# Fitting a nanobody onto a helical surface: substitutions at a mixed greasy and charged site

## The starting design and how it sits

The target is UPF0122 protein GX060_08955 from a Bacillota bacterium, possibly one domain of it. The binder is a nanobody, a single antibody domain that usually grips its target through three loops, CDR1 to CDR3. Both the structures and the outcomes in these notes are computed views of the interface, not laboratory results. Residues are numbered sequentially along each chain, so antibody numbering schemes do not apply.

Target sequence: MEHFIRVYQLFSFYGQLLTEKQRLAVEWYFGHDLSLAEIASELGISRQAVHDLLKRAEQTLTAYEEKLGLAESYARRQEQLAKLDQLLKQLRDDEADPRWQQVFALLAELSK

Starting design: EVQLVESGGGLVQAGGSLRLSCVASGIIVSDSYLAWYRQPPGNERDWVATIGRRGTIYADSVKGRFTVSRDNAKNTLYLQMNSLEPEDTATYYCWDMLQKIWGQGTLVTVSS

This is the structural model for those sequences.
Amino acid sequence: MEHFIRVYQLFSFYGQLLTEKQRLAVEWYFGHDLSLAEIASELGISRQAVHDLLKRAEQTLTAYEEKLGLAESYARRQEQLAKLDQLLKQLRDDEADPRWQQVFALLAELSK
Amino acid sequence: EVQLVESGGGLVQAGGSLRLSCVASGIIVSDSYLAWYRQPPGNERDWVATIGRRGTIYADSVKGRFTVSRDNAKNTLYLQMNSLEPEDTATYYCWDMLQKIWGQGTLVTVSS
């Protein structure tokens, strides 16, 4: 599910900005595939309260991305590095030159 | 190597002001996503504010009282704290969101 993947992606960048209850709910629901009922049992609240908590966490993560754009900037950098990698492979005249190994090793580090 | 060093903490009377500094090396502050956190005595670290390229976001508890800014020439992040309350007593940390590196912290004590 694209929406499910998007929320968890934003959580990887902004999870530390959430409340502890929000972080636990998001991690259990999206990361560990717990049901609303199971999360409700763990947090000692109703199933509806878990649903509302997750909805608020999603809205908060989305609002942080709208204001900061960290996930967008990261994706753009990764796209630029992939394009640079392709251009360098196209320009490589001597595949045996050891400097090419150094170039692609640096690109791999930058893409982490 | 990325390093973040906080300073400027101390003892201040309620209602007073204090400016914290976070000097960075190994990153460029103007191109980074940096945050302030605080850890009250005996408690977990709480998010305070985050600054990125497009804007700054604040926790509700500090909106209107705290301001984040940068000095690009000194590669330094600031936290201006006004209208301080005893509840603001904490060790304040600078954090790089992408590198996931913490500073050592600087203690702020607000007396009544």

The modelled site lies mostly on helices, with target Gly69 in a loop. It mixes nonpolar and aromatic residues (Phe13, Tyr14, Leu17, Leu68, Leu70) with charged ones (Glu65, Glu66, Lys67, Glu72, Arg77).

In CDR1, binder Tyr33 rests against target Leu68 and Leu70, and its side chain hydrogen-bonds to the backbone of Leu68 and to Ser73. In CDR2, Thr50 touches Leu68, Ile57 lies against Tyr64, Lys67 and Leu68, and Arg54 forms a salt bridge with Glu72 plus a hydrogen bond to the backbone of Glu65. In CDR3, Trp95 covers Gln16, Met97 meets Tyr14 and Leu70, and Leu98 meets Phe13 and Leu70. Two framework residues also take part: Tyr37 at Gln16, and Trp47 at Leu17 and Tyr64.

Each step below changes the working design, the best one so far. Try to guess each outcome from the substitutions before reading on.

## p.Tyr33Pro, p.Arg54Tyr and p.Ile57Gly

This step combines p.Tyr33Pro in CDR1 with p.Arg54Tyr and p.Ile57Gly in CDR2. The modelled interaction gets much weaker, and the starting design remains the working design. The three original residues supply contacts to target Leu68 and Leu70, the salt bridge to Glu72, and the cover over Tyr64. The model does not settle on a reliable placement for the variant, so its new contacts cannot be read. A likely reason for the drop is that glycine has no side chain to replace isoleucine's nonpolar surface, though the other two changes may matter as much.

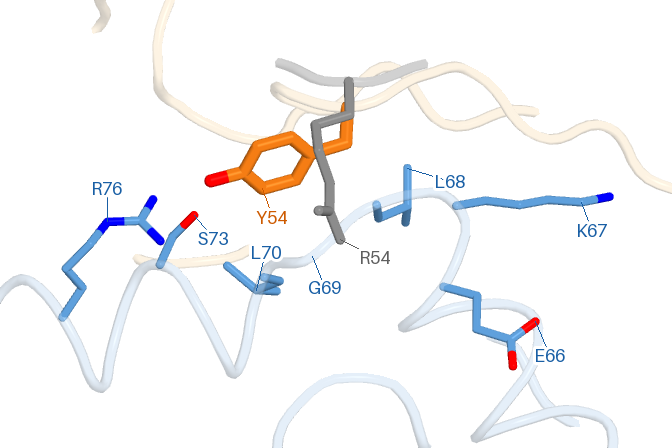
p.Arg54Tyr laid onto the earlier design's pose, near target Glu66, Lys67, Leu68 and Ser73. Only one of the repeated predictions is pictured each time, with dashes for its possible hydrogen bonds; a bond that most other predictions lack is treated as absent in the text.

## p.Arg54Met, p.Gly55Gln and p.Trp95Lys

Here p.Arg54Met and p.Gly55Gln alter CDR2 while p.Trp95Lys alters CDR3. The variant ranks worse, and the working design stays as it is. Before the change, binder Arg54 pairs with target Glu72, Gly55 only grazes Lys67 and Leu68, and Trp95 lies against Gln16. The variant's own pose is too uncertain to interpret. Methionine is uncharged, so losing the attraction to Glu72 is one plausible cause; the step cannot separate it from the loss of the tryptophan.

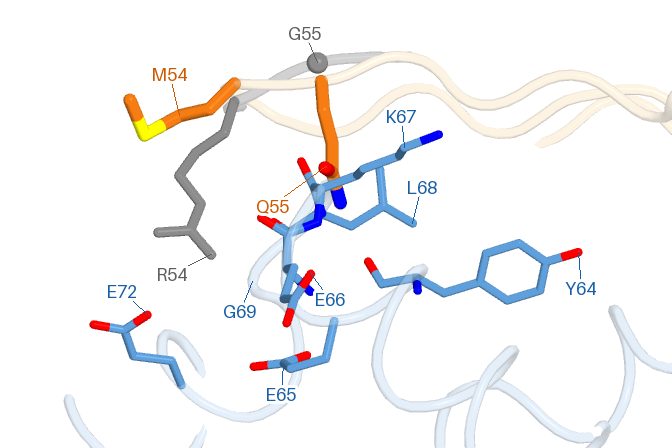
p.Arg54Met and p.Gly55Gln laid onto the earlier design's pose, with target Glu65, Lys67, Leu68 and Glu72.

## p.Tyr33Glu, p.Leu98His and p.Lys100Ser

The substitutions are p.Tyr33Glu in CDR1 and p.Leu98His with p.Lys100Ser in CDR3. Computed binding goes down, and none of the three is kept. Binder Tyr33 and Leu98 both sit against target Leu70 in the working design, whereas Lys100 makes only marginal contact with Ser12. No trustworthy arrangement emerges for the replacements. Glutamate's charge is probably a poor match for the leucines that Tyr33 covers, but the shared blame cannot be divided.

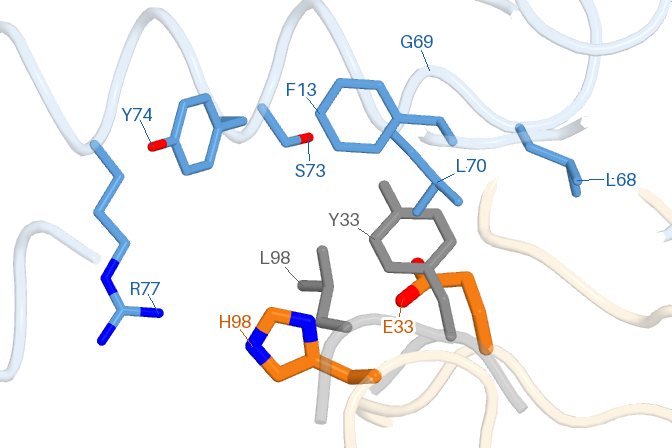
p.Tyr33Glu and p.Leu98His, with target Phe13, Leu68, Leu70 and Ser73.

## p.Gly55Trp, p.Ile57Asp and p.Lys100Ser

This step pairs p.Gly55Trp and p.Ile57Asp in CDR2 with p.Lys100Ser in CDR3. Together they are predicted to be severely damaging, so the working design is again unchanged. Binder Ile57 contributes contact with target Tyr64, Lys67 and Leu68, while Gly55 and Lys100 add little. The modelled position of the variant is unreliable. A charged aspartate probably suits the nonpolar part of this patch less well than isoleucine, although the bulky tryptophan next to it could also be responsible.

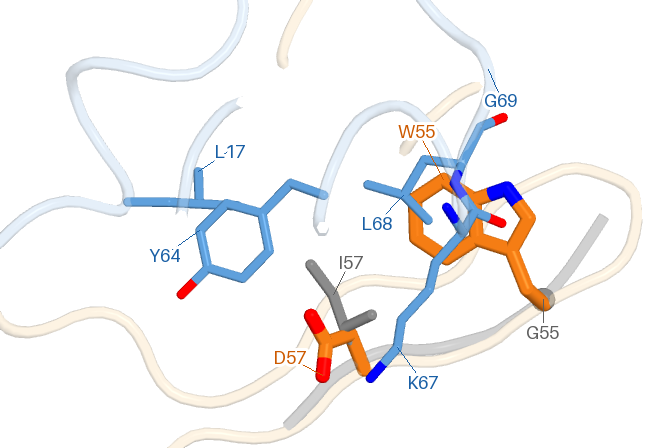
p.Gly55Trp and p.Ile57Asp laid onto the earlier design's pose, near target Leu17, Tyr64, Lys67 and Leu68.

## p.Thr50Trp and p.Leu98Glu

Now p.Thr50Trp changes CDR2 and p.Leu98Glu changes CDR3. The variant comes out ahead in the prediction and becomes the working design. Binder Thr50 touched only target Leu68; Trp50 spreads over Tyr14, Gln16, Leu17, Leu68 and Leu70. Glu98 gives up Leu98's contacts with Phe13 and Leu70 and merely brushes Arg77. Some neighbouring contacts are lost too, including Trp47 with Tyr64. Tryptophan's larger aromatic surface plausibly accounts for part of the gain, but the two substitutions are not tested apart.

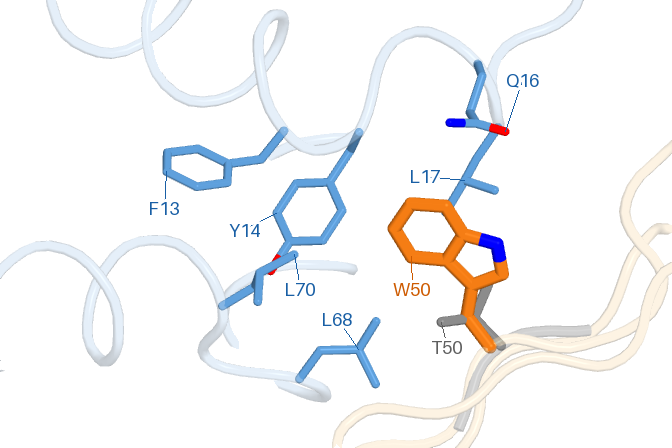
p.Thr50Trp, with target Tyr14, Gln16, Leu17, Leu68 and Leu70.

## p.Tyr33Phe, p.Arg53Pro and p.Thr56Ala

This step joins p.Tyr33Phe in CDR1 to p.Arg53Pro and p.Thr56Ala in CDR2. It ranks far better, and all three changes are carried forward. Binder Phe33 lacks the hydroxyl, so the hydrogen bonds to the backbone of target Leu68 and Gly69 disappear, but the ring still lies against Leu68, Gly69, Leu70 and Ser73. Pro53 has no lasting contact, and Ala56 grazes Lys67 and Leu68 just as Thr56 did. Trp47 regains Tyr64, while Ile57 loses Leu17 and Leu68. These contacts do not explain so large a gain, and no single substitution can claim it.

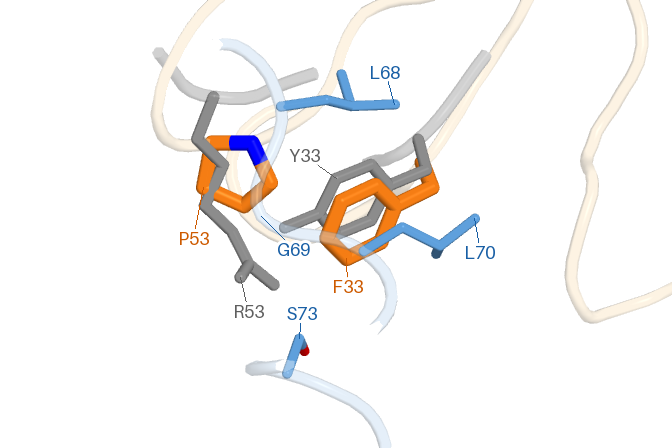
p.Tyr33Phe and p.Arg53Pro, with target Leu68, Gly69, Leu70 and Ser73.

## p.Phe33Trp and p.Arg54Gln

The pair is p.Phe33Trp in CDR1 and p.Arg54Gln in CDR2. Computed binding falls sharply, and Phe33 and Arg54 stay in the working design. At this point binder Arg54 bonds to the backbone of target Glu65 and Glu66 and pairs with Glu72, while Phe33 fits against the stretch from Leu68 to Leu70. The variant has no dependable pose. Glutamine is polar but uncharged, so it cannot form the salt bridge; that may contribute, as may the extra bulk of tryptophan.

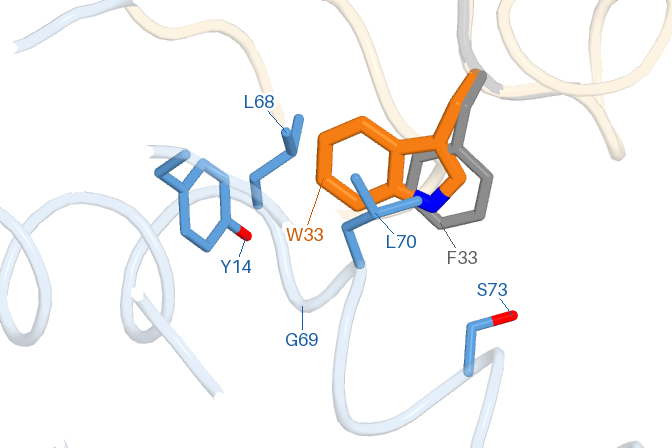
p.Phe33Trp laid onto the earlier design's pose, near target Tyr14, Leu68, Leu70 and Ser73.

## p.Phe33Tyr and p.Gly55Asp

Next come p.Phe33Tyr in CDR1 and p.Gly55Asp in CDR2. The pair is predicted to be tolerated, with the ranking about the same, and the working design is not replaced. Binder Tyr33 recovers a hydrogen bond to the backbone of target Leu68, and Asp55 forms a salt bridge with Lys67. In exchange, Arg54 loses its backbone hydrogen bonds and its salt bridge with Glu72. One reading is that the new charge pair roughly offsets the lost one, but the contacts alone cannot confirm it.

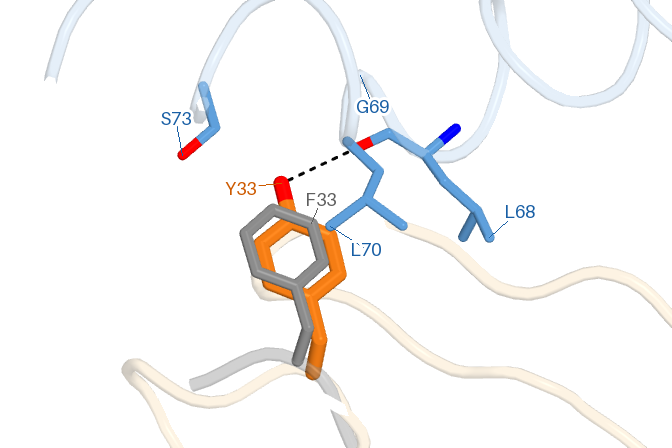
p.Phe33Tyr, with target Leu68, Gly69, Leu70 and Ser73.

## p.Phe33Glu, p.Gly52Arg and p.Arg54Gln

Three substitutions arrive together: p.Phe33Glu in CDR1, and p.Gly52Arg and p.Arg54Gln in CDR2. The variant falls far behind in the prediction, and nothing is carried forward. Phe33 and Arg54 are both well engaged in the working design, while binder Gly52 just grazes target Leu68. The model offers no firm placement for the new side chains. Putting a charge where Phe33 meets leucines is a plausible problem, though arginine at 52 and the loss of Arg54 are equally open to suspicion.

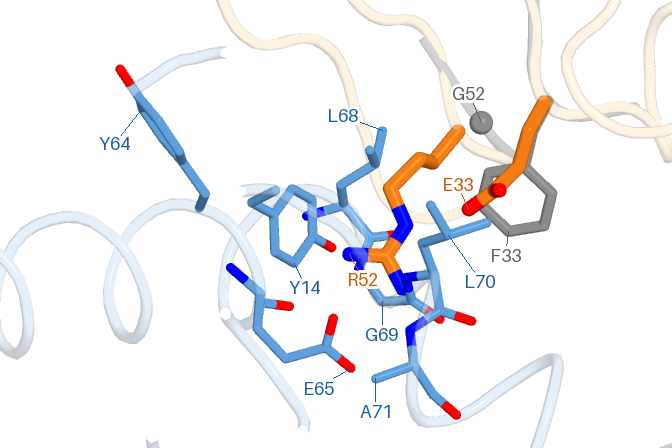
p.Phe33Glu and p.Gly52Arg laid onto the earlier design's pose, near target Tyr14, Tyr64, Leu68 and Leu70.

## p.Phe33Tyr and p.Met97Ile

This step makes p.Phe33Tyr in CDR1 and p.Met97Ile in CDR3. The modelled interaction gets stronger, and the result is the new working design. Binder Tyr33 keeps the contacts of Phe33 and adds hydrogen bonds to the backbone of target Leu68 and Gly69. Ile97, like Met97, has only slight contact with Leu70. Arg54 and Ile57 now also rest against Leu68, and Glu98 against Leu70. The restored hydroxyl, which allows those hydrogen bonds, is a reasonable partial explanation, but the role of Ile97 remains unresolved.

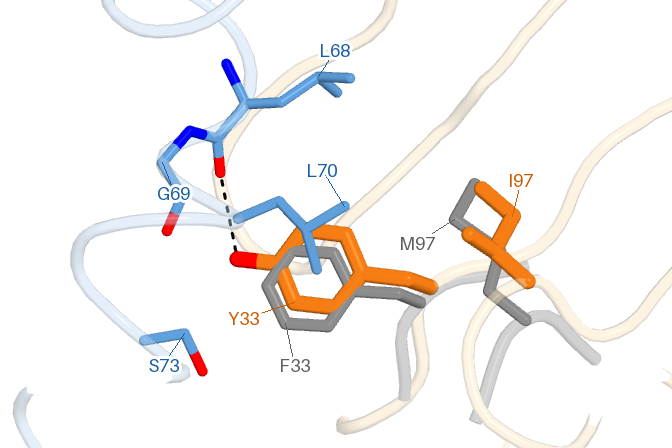
p.Phe33Tyr and p.Met97Ile, with target Leu68, Gly69, Leu70 and Ser73.

## p.Arg54His and p.Gly55Gln

Both p.Arg54His and p.Gly55Gln fall in CDR2. They are predicted to be strongly damaging in combination, so Arg54 and Gly55 remain. Binder His54 holds no stable contact, which removes the salt bridge to target Glu72, the hydrogen bond to the backbone of Glu65 and the contact with Leu68. Gln55 does gain Lys67, but Trp47 loses Tyr64 and Trp50 loses Gln16. Histidine is shorter than arginine and less reliably charged, which may be why it fails to replace it here.

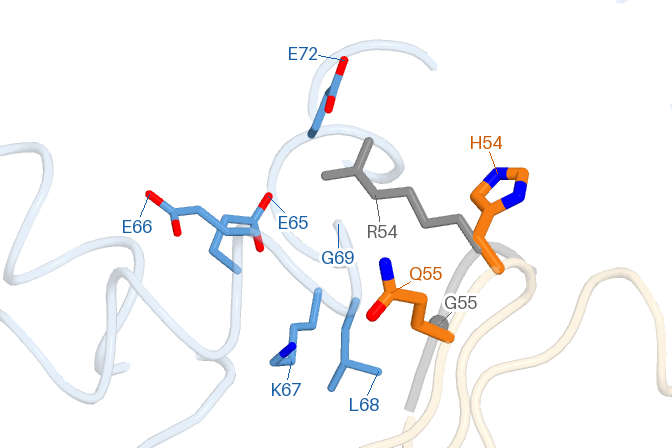
p.Arg54His and p.Gly55Gln, with target Glu65, Lys67, Leu68 and Glu72.

## p.Arg54Tyr, p.Ala56Pro and p.Glu98Gln

The changes are p.Arg54Tyr and p.Ala56Pro in CDR2 and p.Glu98Gln in CDR3. The variant ranks much worse, leaving the working design in place. Binder Arg54 and Glu98 each hold a salt bridge, to target Glu72 and Arg77 respectively, while Ala56 contributes little contact. The variant's pose is not clear enough to show what replaces them. Tyrosine and glutamine are both normally uncharged, so losing two charge pairs at once is a likely cause, with proline's effect unknown.

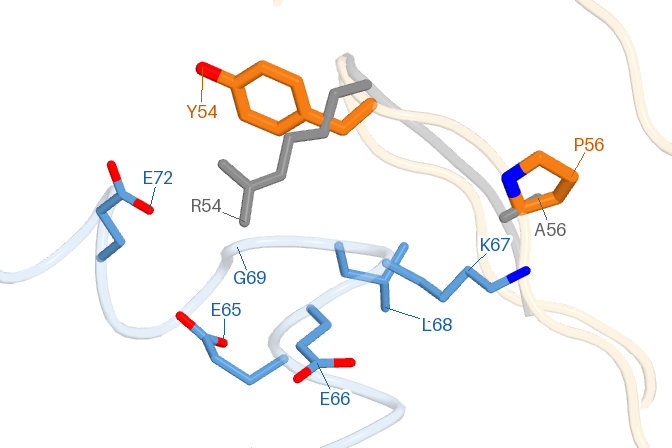
p.Arg54Tyr and p.Ala56Pro laid onto the earlier design's pose, near target Glu65, Lys67, Leu68 and Glu72.

## p.Tyr33Leu and p.Ile97Pro

Here p.Tyr33Leu alters CDR1 and p.Ile97Pro alters CDR3. Computed binding drops a long way, and neither change is kept. Binder Leu33 finds target Phe13, Tyr14, Leu68 and Leu70, and Pro53 gains contacts with Gly69, Leu70 and Ser73. Yet the hydrogen bonds from Tyr33 vanish, Glu98 loses its salt bridge with Arg77, and Trp47 loses Tyr64. Leucine is nonpolar but has neither the ring nor the hydroxyl of tyrosine, which may be part of the trouble.

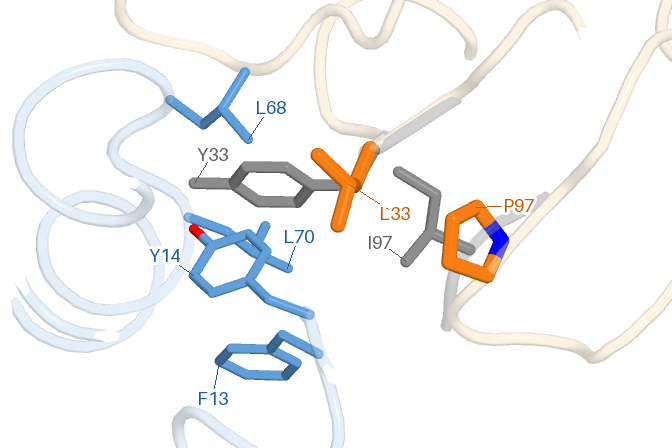
p.Tyr33Leu and p.Ile97Pro in the new pose, with the old binder laid onto it, near target Phe13, Tyr14, Leu68 and Leu70.

## p.Trp50Tyr, p.Trp95Ser and p.Glu98Trp

This step sets p.Trp50Tyr in CDR2 beside p.Trp95Ser and p.Glu98Trp in CDR3. The variant comes out behind in the prediction, and the working design holds. Binder Tyr50 hydrogen-bonds to target Gln16 and keeps Leu17 and Leu68, but loses Tyr14. Ser95 has no steady partner, whereas Trp95 covered Gln16. Trp98 reaches Phe13, Leu70 and Tyr74 but gives up the salt bridge with Arg77. The new contacts evidently do not compensate in the model, perhaps because two large aromatic surfaces shrink together.

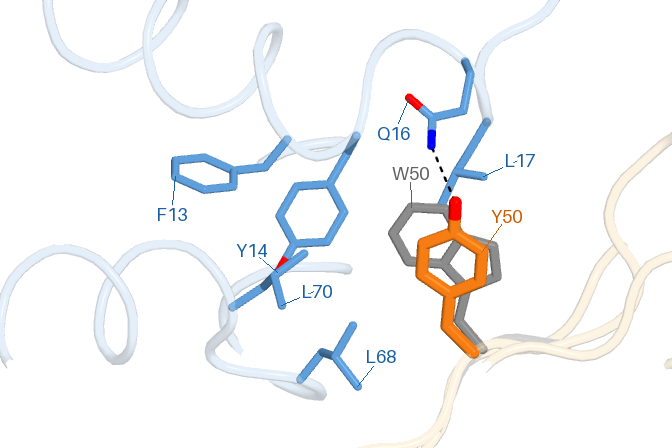
p.Trp50Tyr, with target Tyr14, Gln16, Leu17 and Leu68.

## p.Gly55Ser and p.Ala56Asp

Two neighbours in CDR2 change, p.Gly55Ser and p.Ala56Asp. The modelled interaction gets weaker, and Gly55 and Ala56 are retained. Binder Ser55 grazes target Lys67 and Leu68 as glycine did, and Asp56 grazes only Leu68. Elsewhere, Trp47 loses Tyr64 and Arg54 loses Leu68, though Arg54 keeps its polar contacts. These small differences explain the result only in part, and the step does not show which substitution matters more.

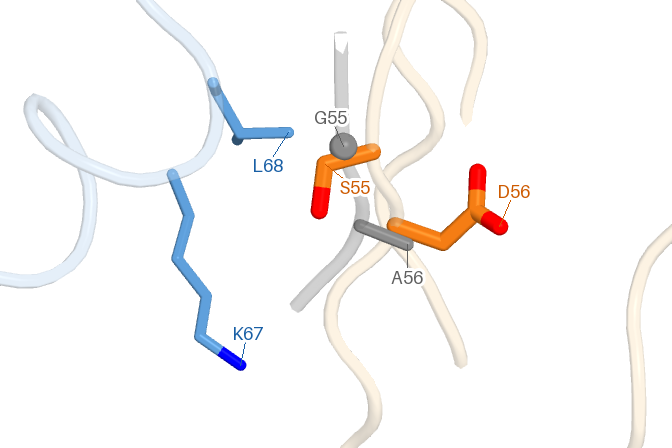
p.Gly55Ser and p.Ala56Asp, with target Lys67 and Leu68.

## p.Trp50Thr, p.Ala56Thr and p.Glu98Leu

The step brings in p.Trp50Thr and p.Ala56Thr in CDR2 and p.Glu98Leu in CDR3. It ranks far worse, and the working design does not change. Binder Thr50 touches only target Leu68, giving up Tyr14, Gln16 and Leu17. Leu98 still meets Leu70 but cannot form a salt bridge with Arg77, and Thr56 makes the same slight contacts as Ala56. The smaller side chain at 50 and the missing charge at 98 both fit the drop, and the step does not separate them.

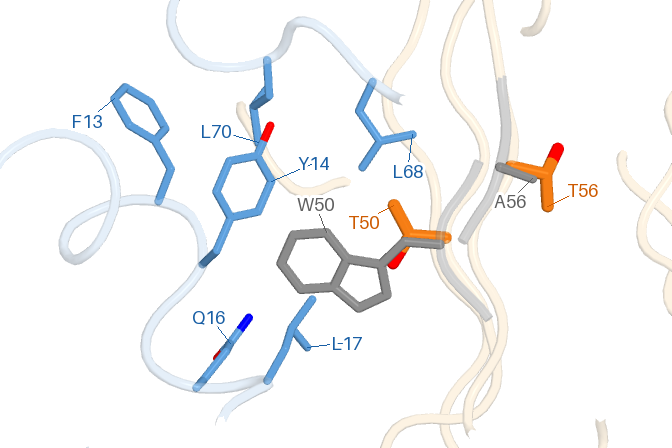
p.Trp50Thr and p.Ala56Thr, with target Tyr14, Gln16, Leu17 and Leu68.

## p.Trp50Phe and p.Ala56Val

The substitutions are p.Trp50Phe and p.Ala56Val, both in CDR2. The pair is predicted to be damaging, and Trp50 and Ala56 stay. Binder Phe50 keeps target Leu17 and Leu68 but loses Tyr14 and Gln16, while Trp47 loses Tyr64. Val56 still only skims Lys67 and Leu68. Phenylalanine is aromatic but smaller than tryptophan, which plausibly leaves less of the site covered; a contribution from valine cannot be excluded.

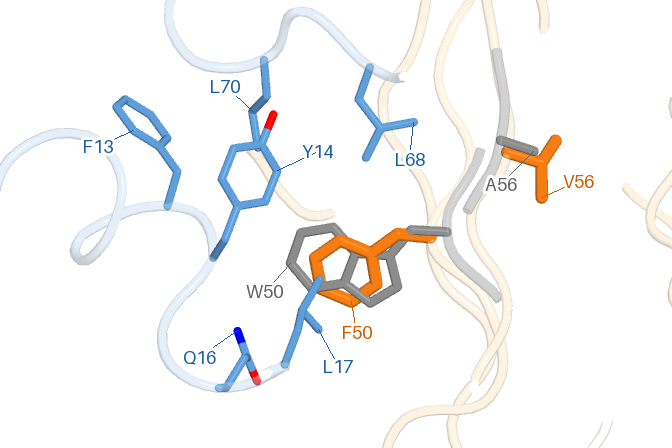
p.Trp50Phe and p.Ala56Val, with target Tyr14, Gln16, Leu17 and Leu68.

## The design that leads overall

The best design is the one reached with p.Phe33Tyr and p.Met97Ile. It is predicted to be far better than the start. Tyr33 is back to its original identity, so the net changes are p.Thr50Trp, p.Arg53Pro, p.Thr56Ala, p.Met97Ile and p.Leu98Glu.

Final design: EVQLVESGGGLVQAGGSLRLSCVASGIIVSDSYLAWYRQPPGNERDWVAWIGPRGAIYADSVKGRFTVSRDNAKNTLYLQMNSLEPEDTATYYCWDIEQKIWGQGTLVTVSS

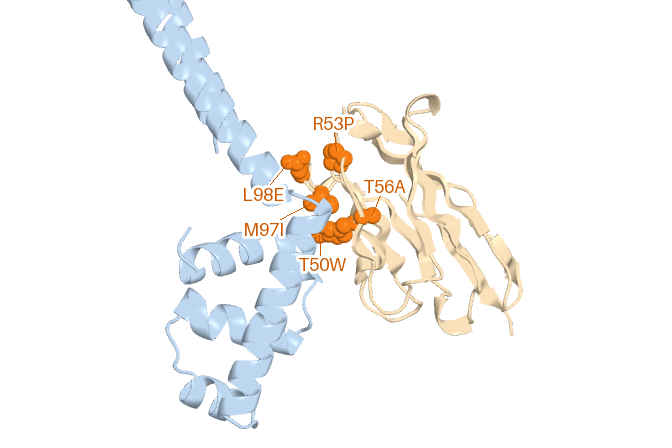
The whole modelled complex, with the target pale blue, the binder pale orange and the side chains that differ from the start as orange spheres.

## What this target wants from a binder

The predictions favor a broad aromatic side chain at binder position 50, where tryptophan covers target Tyr14, Gln16, Leu17 and Leu68. Tyrosine, phenylalanine and threonine all come with losses there, always alongside other changes.

Position 33 favors a tyrosine or phenylalanine ring against Leu68, Gly69, Leu70 and Ser73. The choice between them is not settled, since each appears in an improved design. Proline, glutamate, tryptophan and leucine are best avoided.

Charge matters at the edges. Arginine at 54 faces Glu72, and every replacement tried accompanies a worse ranking, though never alone. Glutamate at 98 can pair with Arg77, and glutamine, leucine and tryptophan each appear in weaker variants.

At 57, isoleucine suits the surface formed by Tyr64, Lys67 and Leu68; glycine and aspartate look unfavorable. Tryptophan at 95 seems worth keeping over Gln16, as lysine and serine both coincide with losses. Tyr37 and Trp47 make framework contacts but are never varied, so their importance is untested.

Small residues look safest at 55 and 56, with some doubt. Aspartate at 55 is tolerated in one pairing, while serine at 55 appears in a weaker one. The broad lesson is to match nonpolar surface with aromatic cover, place opposite charges at the rim, and test combined substitutions singly before trusting any one of them.